Biochemist: What kind of surface does this minibinder cover on its target, the transcriptional regulator DauR-like HTH domain-containing protein?

The target sequence is: MTPDHPLVEAVSPIAEALGAEILPPDQSQPGDIPLRWDGTDIAVIRLTGLEGALDHMIASIETELGAPLAEMSREKKQQAVGILESRGAFRMRKSIDDVADRMQVSRITVYNYLNTVNKT

The 79-residue starting binder is: PSERERKLEISAGFLEVLRQVVERELPPDERKRALKYIEEVRASGFKKSTIRRVIEESSPEPDIGFLMGVFLKAILKVL

Folding the sequences together gives this model.
């Protein structure tokens, strides 16, 4: 597989959303999902599962905003909730609880941040 | 191979990955609904109006809406 293969480039947003790895096919392990092009396996996708997708999104936002969720100011916590909402994180089951835990705030506070972000 | 044929092959590959995620990650009742959405897209030949409808209809269903949104929006970008 080459790093410039069109399918590998196209699949990257999916892998980022799901917290998945794109690996050469010769590193395939049980449970990996092959990507085929013209009848040939060109890569495999290794999933962490839906539970890993939220963790991946949070890690990306922490890098982007420069701090762990729990250490962010109130304003940055609101911004982080807005980014999570725009990326569909709260469409996942139990995501409110998980975000509240990671931010070290109550569920009510997360709902209040969501209401504030959606008001604008 | 034409640009159109390349785009359809990529889209079909994405749909197959989605199918396998659905089979592995969703409980049986949600799996059945998600597979029905997937089949609608495939049977339409990746018609953009069908893809957009599926994204909209699935959006309020937890987990299903997330998966359909991620994969089908990526397909729309390819097409």
């Amino acid at each position: 597989m080459t790093p410039d293969h069109p399918l590998v480039e196209a699949v990257s947003p999916i892998a980022e959303a799901l917290g998945a790895e794109i690996l050469p096919p010769d590193q395939s392990q049980p449970g990996d999902i092959p990507l085929r092009w013209d009848g040939t396996d060109i890569a495999v996708i290794r999933l962490t599962g839906l539970e890993g997708a939220l963790d991946h999104m949070i890690a990306s936002i922490e890098t982007e905003l420069g701090a762990p969720l729990a250490e962010m100011s109130r304003e940055k916590k609101q911004q982080a909730v807005g980014i999570l909402e725009s990326r569909g994180a709260f469409r996942m089951r139990k995501s409110i609880d998980d975000v509240a835990d990671r931010m070290q705030v109550s569920r009510i506070t997360v709902y209040n941040y969501l209401n504030t972000v959606n008001k604008t | 191979p034409s640009e159109r044929e390349r785009k359809l092959e990529i889209s079909a590959g994405f749909l197959e990955v989605l199918r396998q995620v659905v089979e592995r990650e969703l409980p049986p009742d949600e799996r059945k609904r998600a597979l029905k959405y997937i089949e609608e897209v495939r049977a339409s030949g990746f018609k953009k109006s069908t893809i957009r409808r599926v994204i909209e209809e699935s959006s309020p269903e937890p987990d299903i809406g997330f998966l359909m949104g991620v994969f089908l929006k990526a397909i729309l970008k390819v097409l």

Structural biologist: A largely hydrophobic one, assembled from helices, strands and loops. Binder helix 1 runs across target Trp37, Leu7, Ile33 and Leu47. Helix 4 covers target Ile14, Leu18 and Leu50, and the loop before it meets target Arg91 and Arg93. All the structures and binding outcomes here are computed, and none is measured.

Biochemist: Is binding gained or reduced with the binder mutations Arg6Lys and Asp63Leu together?

Structural biologist: Neither; predicted binding is about unchanged. In helix 1, Lys6 keeps arginine's contact with target Trp37 and adds a salt bridge to target Asp38. In the loop, Leu63 still touches target Leu50 but gives up aspartate's hydrogen bonds to target Arg91 and Arg93, and its salt bridge to the latter. Gains may offset losses, but the pair can't be separated. The starting design remains our baseline, the best so far.

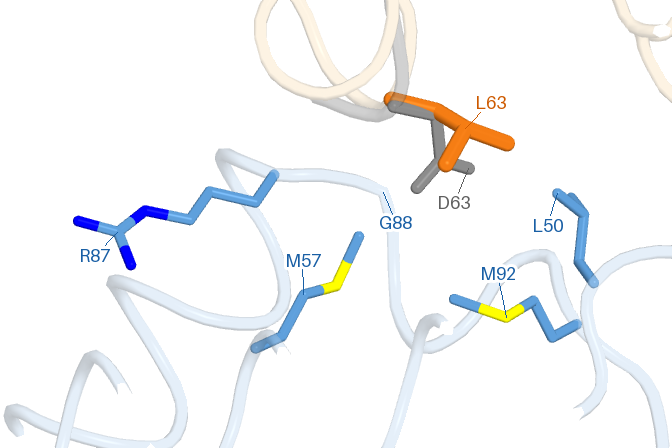
Asp63Leu near target Leu50 and Met92, with the old binder laid onto the new pose, the old side chain gray, the new one orange and target residues blue. Throughout, dashed lines are the polar contacts of just the one model drawn; a bond that most other predictions lack is treated as absent in the text.

Biochemist: Give me a call on Phe71Ala: keep, cut, or indifferent?

Structural biologist: Cut; modelled binding worsens. Phe71, on binder helix 4, rests against target Ile14 and Leu18. The mutant has no reliable placement on the target, but a methyl group is probably too small to cover that hydrophobic patch.

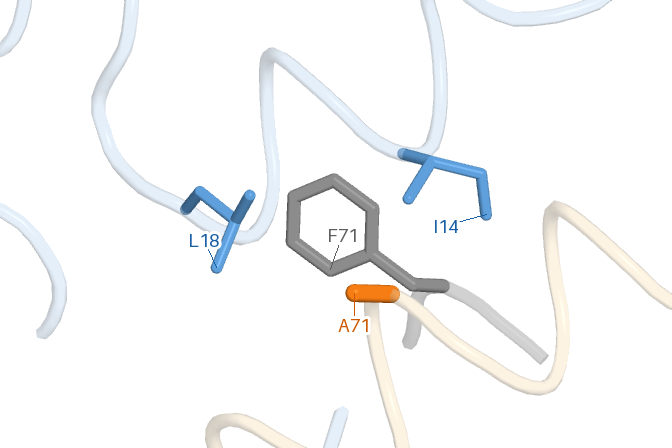
Phe71Ala beside target Ile14 and Leu18.

Biochemist: Is the Leu67Arg mutant a stronger binder than the baseline?

Structural biologist: No, it's predicted to be weaker. Leu67, also on helix 4, touches target Leu50. With arginine the binding geometry is uncertain, so I can only infer that a long, charged side chain suits this nonpolar contact poorly.

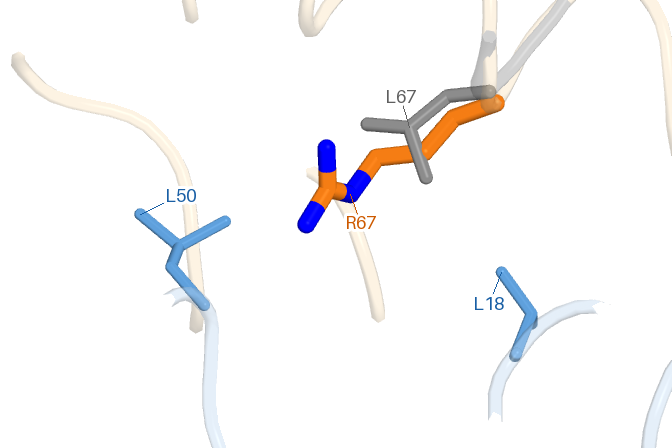
Leu67Arg with target Leu18 and Leu50.

Biochemist: For binding to the target, is Phe66Ile an upgrade or a downgrade?

Structural biologist: A large predicted downgrade. From helix 4, Phe66 reaches into a pocket lined by target Leu18, Leu50, Ala53, Met57, Gly88, Arg91 and Met92. The mutant can't be positioned with confidence; presumably the shorter, branched isoleucine fails to fill the ring's space.

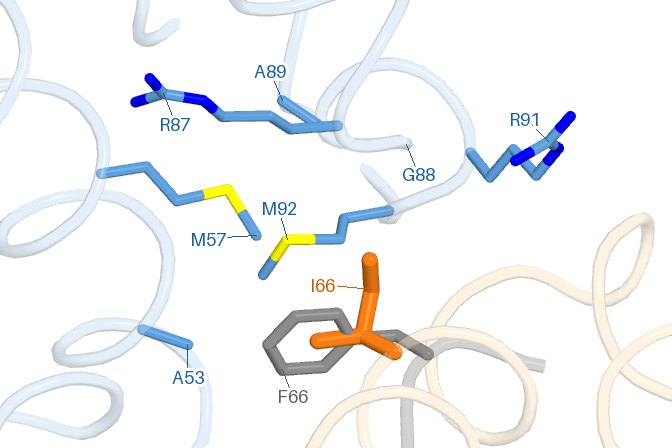
Phe66Ile among target Ala53, Met57, Gly88 and Met92.

Biochemist: Tell me whether the Ala74Leu mutant gains or loses affinity.

Structural biologist: Neither; computed affinity is about the same. Ala74, further along helix 4, touches target Ile14, and leucine reaches target Pro13 too. Meanwhile binder Glu9 loses its hydrogen bond to the backbone of target Asp38. The added hydrophobic contact brings no net advantage, so alanine stays.

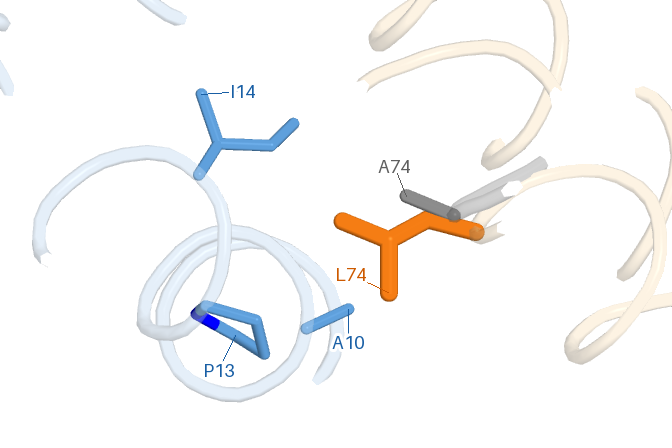
Ala74Leu near target Ala10, Pro13 and Ile14.

Biochemist: Any binding benefit from Leu26Arg?

Structural biologist: No predicted benefit, no harm. Leu26 sits in a binder loop and only grazes target Leu50. Arginine brings its positive charge near target Arg93, and binder Glu25 loses contact with target Leu50. The position seems peripheral enough to tolerate that.

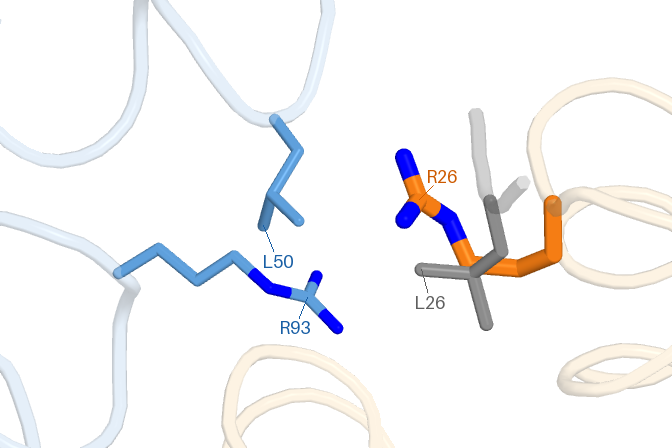
Leu26Arg with target Leu50 and Arg93.

Biochemist: Is binding gained or reduced with Phe71Met?

Structural biologist: Neither; modelled binding holds steady. Methionine keeps the ring's contact with target Ile14, though not with target Leu18. Elsewhere, binder Arg6 gains a salt bridge to target Asp38, while binder Glu9 lets go of target Trp37 and Asp38. Given the alanine result, position 71 seems to need nonpolar bulk, but not necessarily a ring. The baseline keeps phenylalanine.

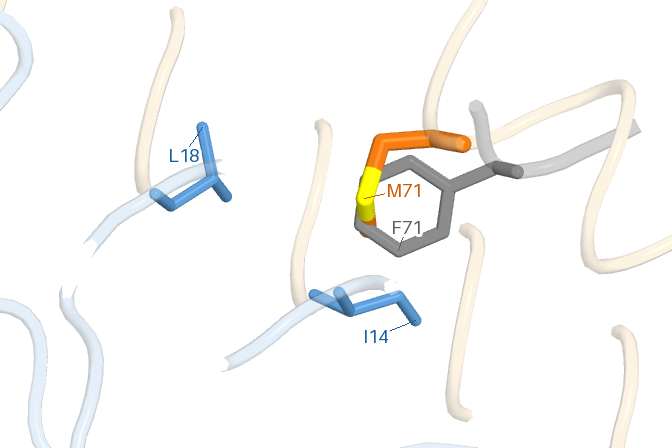
Phe71Met beside target Ile14 and Leu18.

Biochemist: Your call on Phe66Val: keep, cut, or indifferent?

Structural biologist: Cut; predicted binding worsens sharply. No dependable bound arrangement emerges. Valine is smaller still than isoleucine, and probably leaves much of the pocket around target Met57 and Met92 empty.

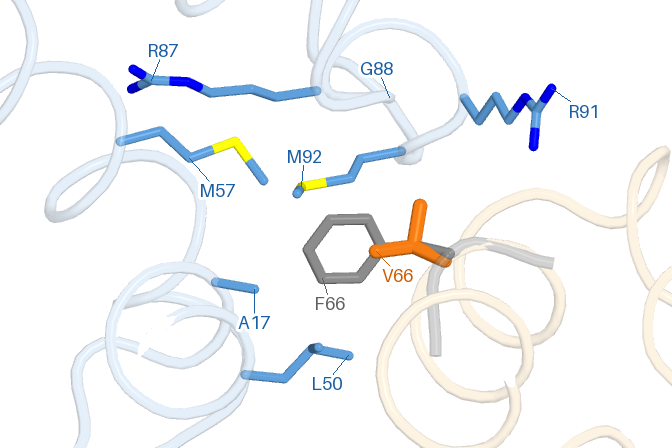
Phe66Val among target Leu50, Met57, Gly88 and Met92.

Biochemist: Does the Phe66Asp mutant bind more strongly than the baseline?

Structural biologist: No, it's expected to be far weaker. Again the placement is too uncertain to assign contacts. Aspartate removes the ring and offers a carboxylate to a mostly nonpolar pocket, where shedding its water would likely be costly.

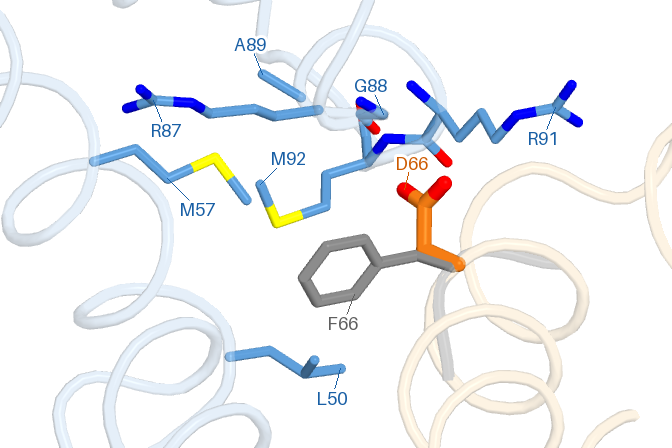
Phe66Asp, with the mutant laid onto the earlier design's pose, near target Leu50, Met57, Arg91 and Met92.

Biochemist: Is Ala74Gln an upgrade or a downgrade for binding?

Structural biologist: A predicted upgrade, and it becomes the baseline. Glutamine retains alanine's contact with target Ile14 and adds target Pro13. Leucine reaches the same residues without benefit, so those contacts alone don't explain the gain. Perhaps a polar tip suits this edge of the patch.

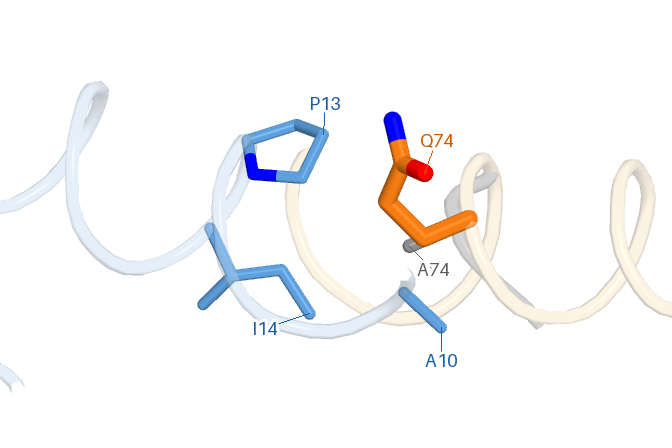
Ala74Gln near target Ala10, Pro13 and Ile14.

Biochemist: Tell me whether Phe71Tyr gains or loses affinity on that new baseline.

Structural biologist: It loses a great deal of predicted affinity. Tyrosine touches target Ile14 and Leu18 just as phenylalanine does, although binder Phe14 parts from target Leu7 and binder Glu25 from target Leu50. That hardly accounts for so large a drop. My inference is that the added hydroxyl is crowded or buried without a partner.

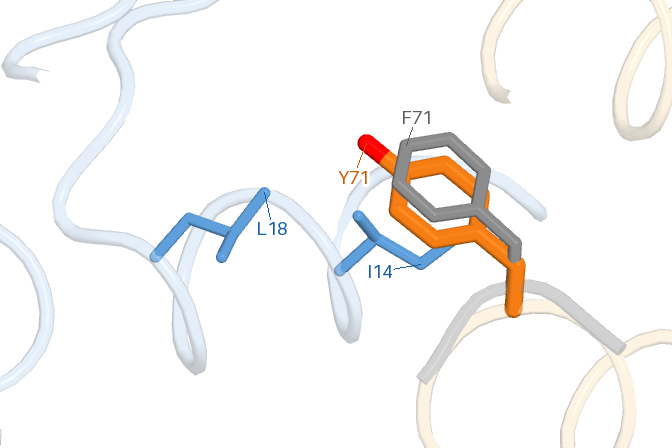
Phe71Tyr beside target Ile14 and Leu18.

Biochemist: Any binding benefit from Gln20Met with Val70Ile?

Structural biologist: Neither benefit nor harm is predicted. On helix 1, Met20 keeps glutamine's contact with target Ile33 and adds target Pro34. On helix 4, Ile70 stays against target Ala17 but trades target Ile14 for Leu18. Binder Val17 also loses target Ile33. The packing looks merely redistributed, and neither mutation is carried forward.

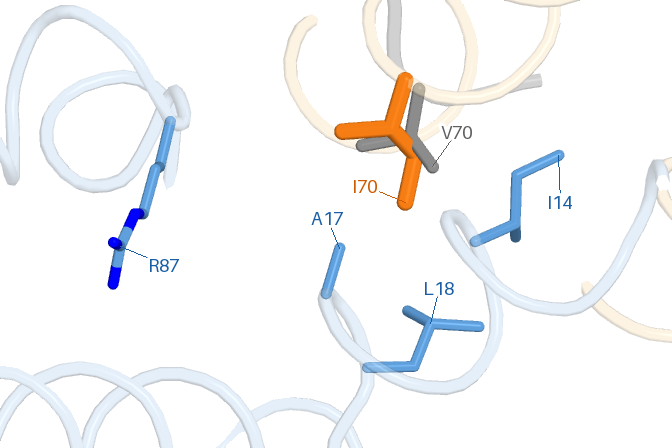
Val70Ile with target Ile14, Ala17 and Leu18.

Biochemist: Is binding gained or reduced with Glu9Met?

Structural biologist: Neither; computed binding is level. Glu9, on helix 1, leans on target Trp37 and hydrogen-bonds to the backbone of target Asp38, close to that residue's negative charge. Methionine keeps only the tryptophan contact. Losing a hydrogen bond and relieving a repulsion may cancel, and glutamate stays.

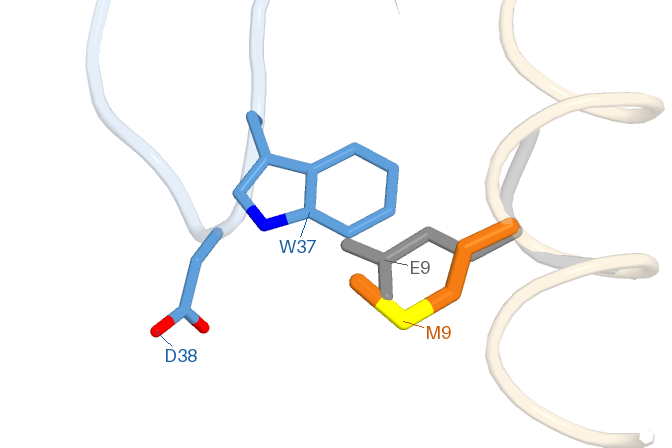
Glu9Met beside target Trp37 and Asp38.

Biochemist: Give me a call on Arg24Gln: keep, cut, or indifferent?

Structural biologist: Keep; predicted binding improves, and the baseline now includes it. Both residues hydrogen-bond from helix 1 to the backbone of target Gly31, but glutamine shifts its packing from that glycine to target Ile33. Binder Glu25 also picks up target Leu47. A shorter, neutral side chain may let this end of the helix settle more snugly.

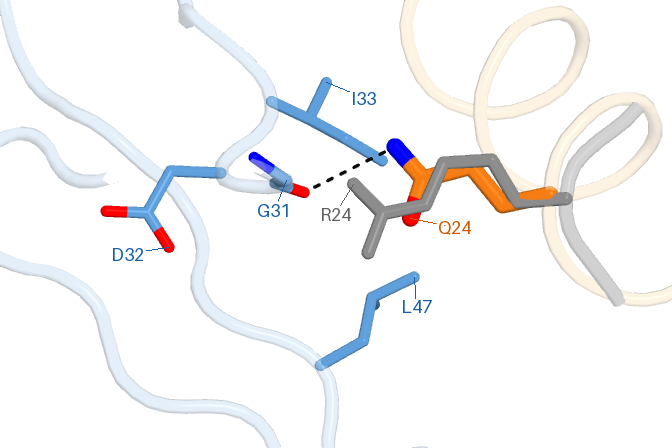
Arg24Gln near target Gly31, Ile33 and Leu47.

Biochemist: Is the Gly13Ile mutant a stronger binder than that baseline?

Structural biologist: Yes, it's modelled as stronger and carried forward. Gly13, midway along helix 1, scarcely reaches target Leu7. Isoleucine lies against both target Leu7 and Trp37, plausibly filling a hydrophobic gap, and replacing glycine may also steady the helix. The gain comes despite binder Gln24 losing contact with target Ile33.

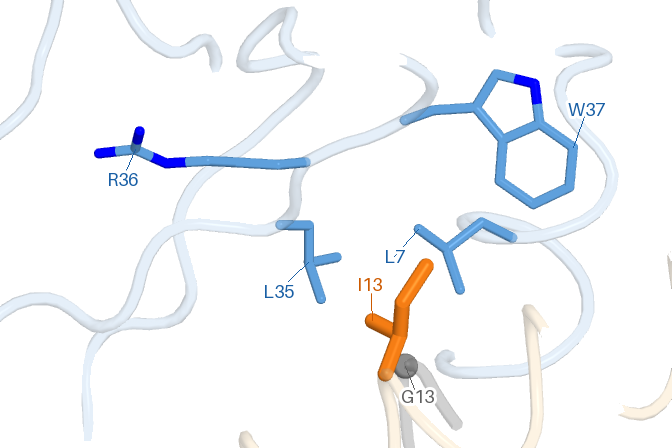
Gly13Ile with target Leu7, Leu35 and Trp37.

Biochemist: Is Arg6Met with Phe14Ile an upgrade or a downgrade?

Structural biologist: An upgrade in predicted binding, so both join the baseline. Met6 touches target Trp37 as arginine does. Also on helix 1, binder Phe14 contacts target Leu7, Ala10, Val11 and Ile14, whereas its replacement touches only the target's Ile14. Binder Ile10 gains target Pro6. The helix may be reseating, but the contacts don't clearly explain the improvement, and neither mutation can be credited alone.

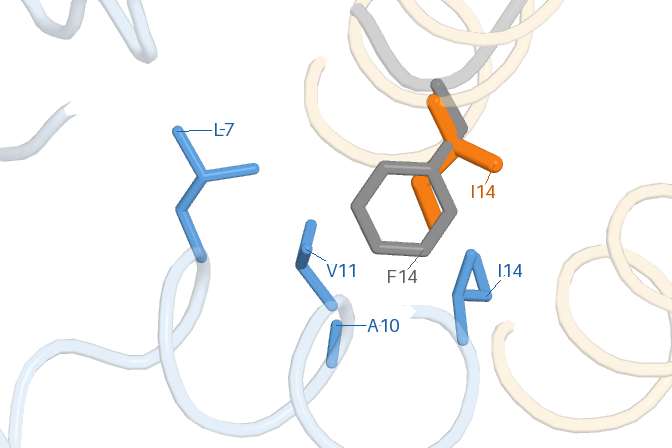
Binder mutation Phe14Ile among target Leu7, Ala10, Val11 and Ile14.

Biochemist: In this background, does Phe66Ile gain or lose affinity?

Structural biologist: It loses heavily in computed affinity. Of the whole pocket that phenylalanine contacts, isoleucine retains only target Met92. Binder Asp63 also loses its backbone hydrogen bond to target Arg91. That suggests the ring both fills the pocket and helps hold the neighboring loop in place.

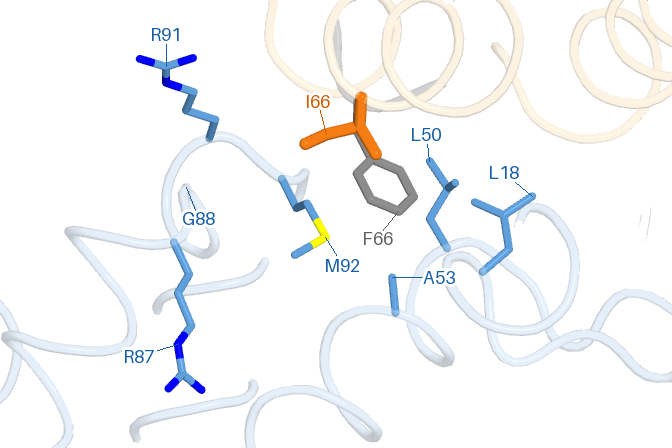
Phe66Ile among target Leu18, Leu50, Arg91 and Met92.

Biochemist: Any binding benefit from going back with Gln74Ala?

Structural biologist: No benefit and no harm, as modelled. In this baseline, Gln74 touches target Pro13 and Ile14 and hydrogen-bonds to the backbone of target Ala10. Alanine keeps only target Ile14, so the contacts don't explain the tie. Glutamine stays, though its earlier advantage may depend on the surrounding sequence.

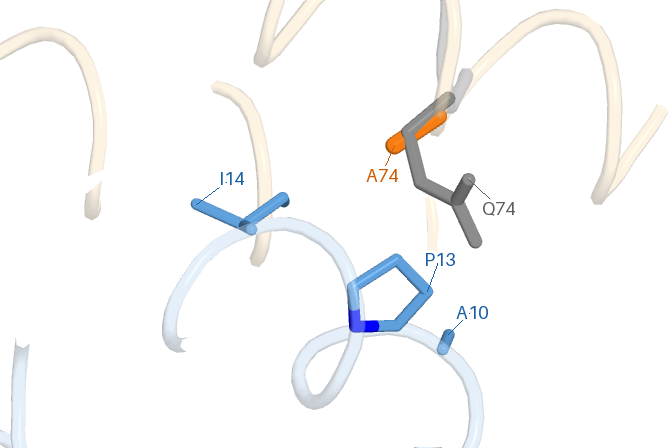
Gln74Ala near target Ala10, Pro13 and Ile14.

Biochemist: Is binding gained or reduced with Val21Leu?

Structural biologist: Reduced, in the prediction. Either side chain meets target Leu47 from helix 1, but with leucine, binder Gln24 and Glu25 both lose that residue, and Glu25 also loses target Gly49. The longer side chain probably props this end of the helix away from the surface.

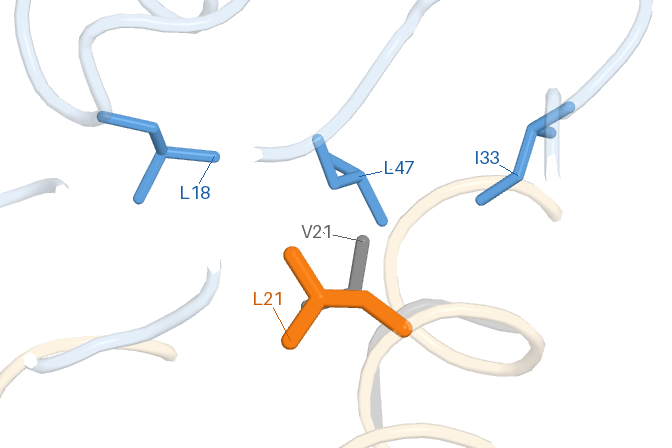
Val21Leu with target Leu18, Ile33 and Leu47.

Biochemist: Which design comes out best overall?

Structural biologist: The one carrying Arg6Met, Gly13Ile, Phe14Ile, Arg24Gln and Ala74Gln. It is predicted to bind far better than the start, with a confidently modelled interface.

Its sequence is: PSEREMKLEISAIILEVLRQVVEQELPPDERKRALKYIEEVRASGFKKSTIRRVIEESSPEPDIGFLMGVFLKQILKVL

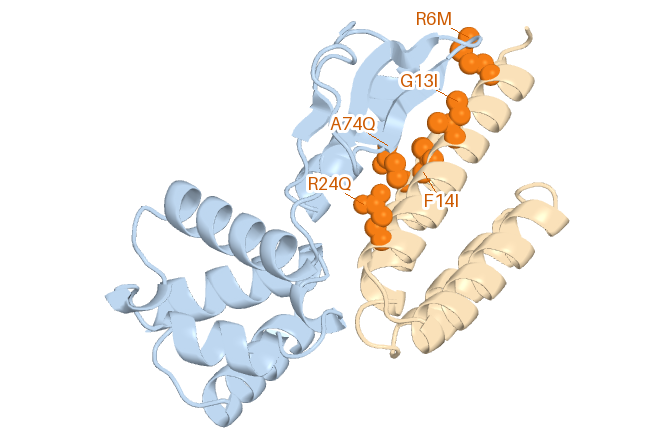
The whole final complex, with the target pale blue, the binder pale orange and side chains that differ from the start as orange spheres.

Biochemist: So what does this target want from a binder?

Structural biologist: The predictions favor a hydrophobic anchor on helix 4, led by Phe66 in the pocket around target Met57 and Met92. Beside it, they favor Leu67 against target Leu50, and phenylalanine or methionine at 71 against target Ile14. Glutamine at 74 helps in one background and is dispensable in another.

Along helix 1, they favor isoleucine at 13 against target Leu7 and Trp37, compact valine at 21 against target Leu47, and glutamine at 24 by the backbone of target Gly31. Binder Met6 and Ile14 are favored as a pair. Binder Glu30 and Asp63 form salt bridges with target Arg93, though nothing here shows them to be essential, and binder positions 9 and 26 tolerate the mutations tried.

The predictions argue against smaller or charged replacements at binder position 66, arginine at 67, alanine or tyrosine at 71, and leucine at 21. Across this surface, matching each side chain's size and polarity to its site appears to matter more than simply adding contacts.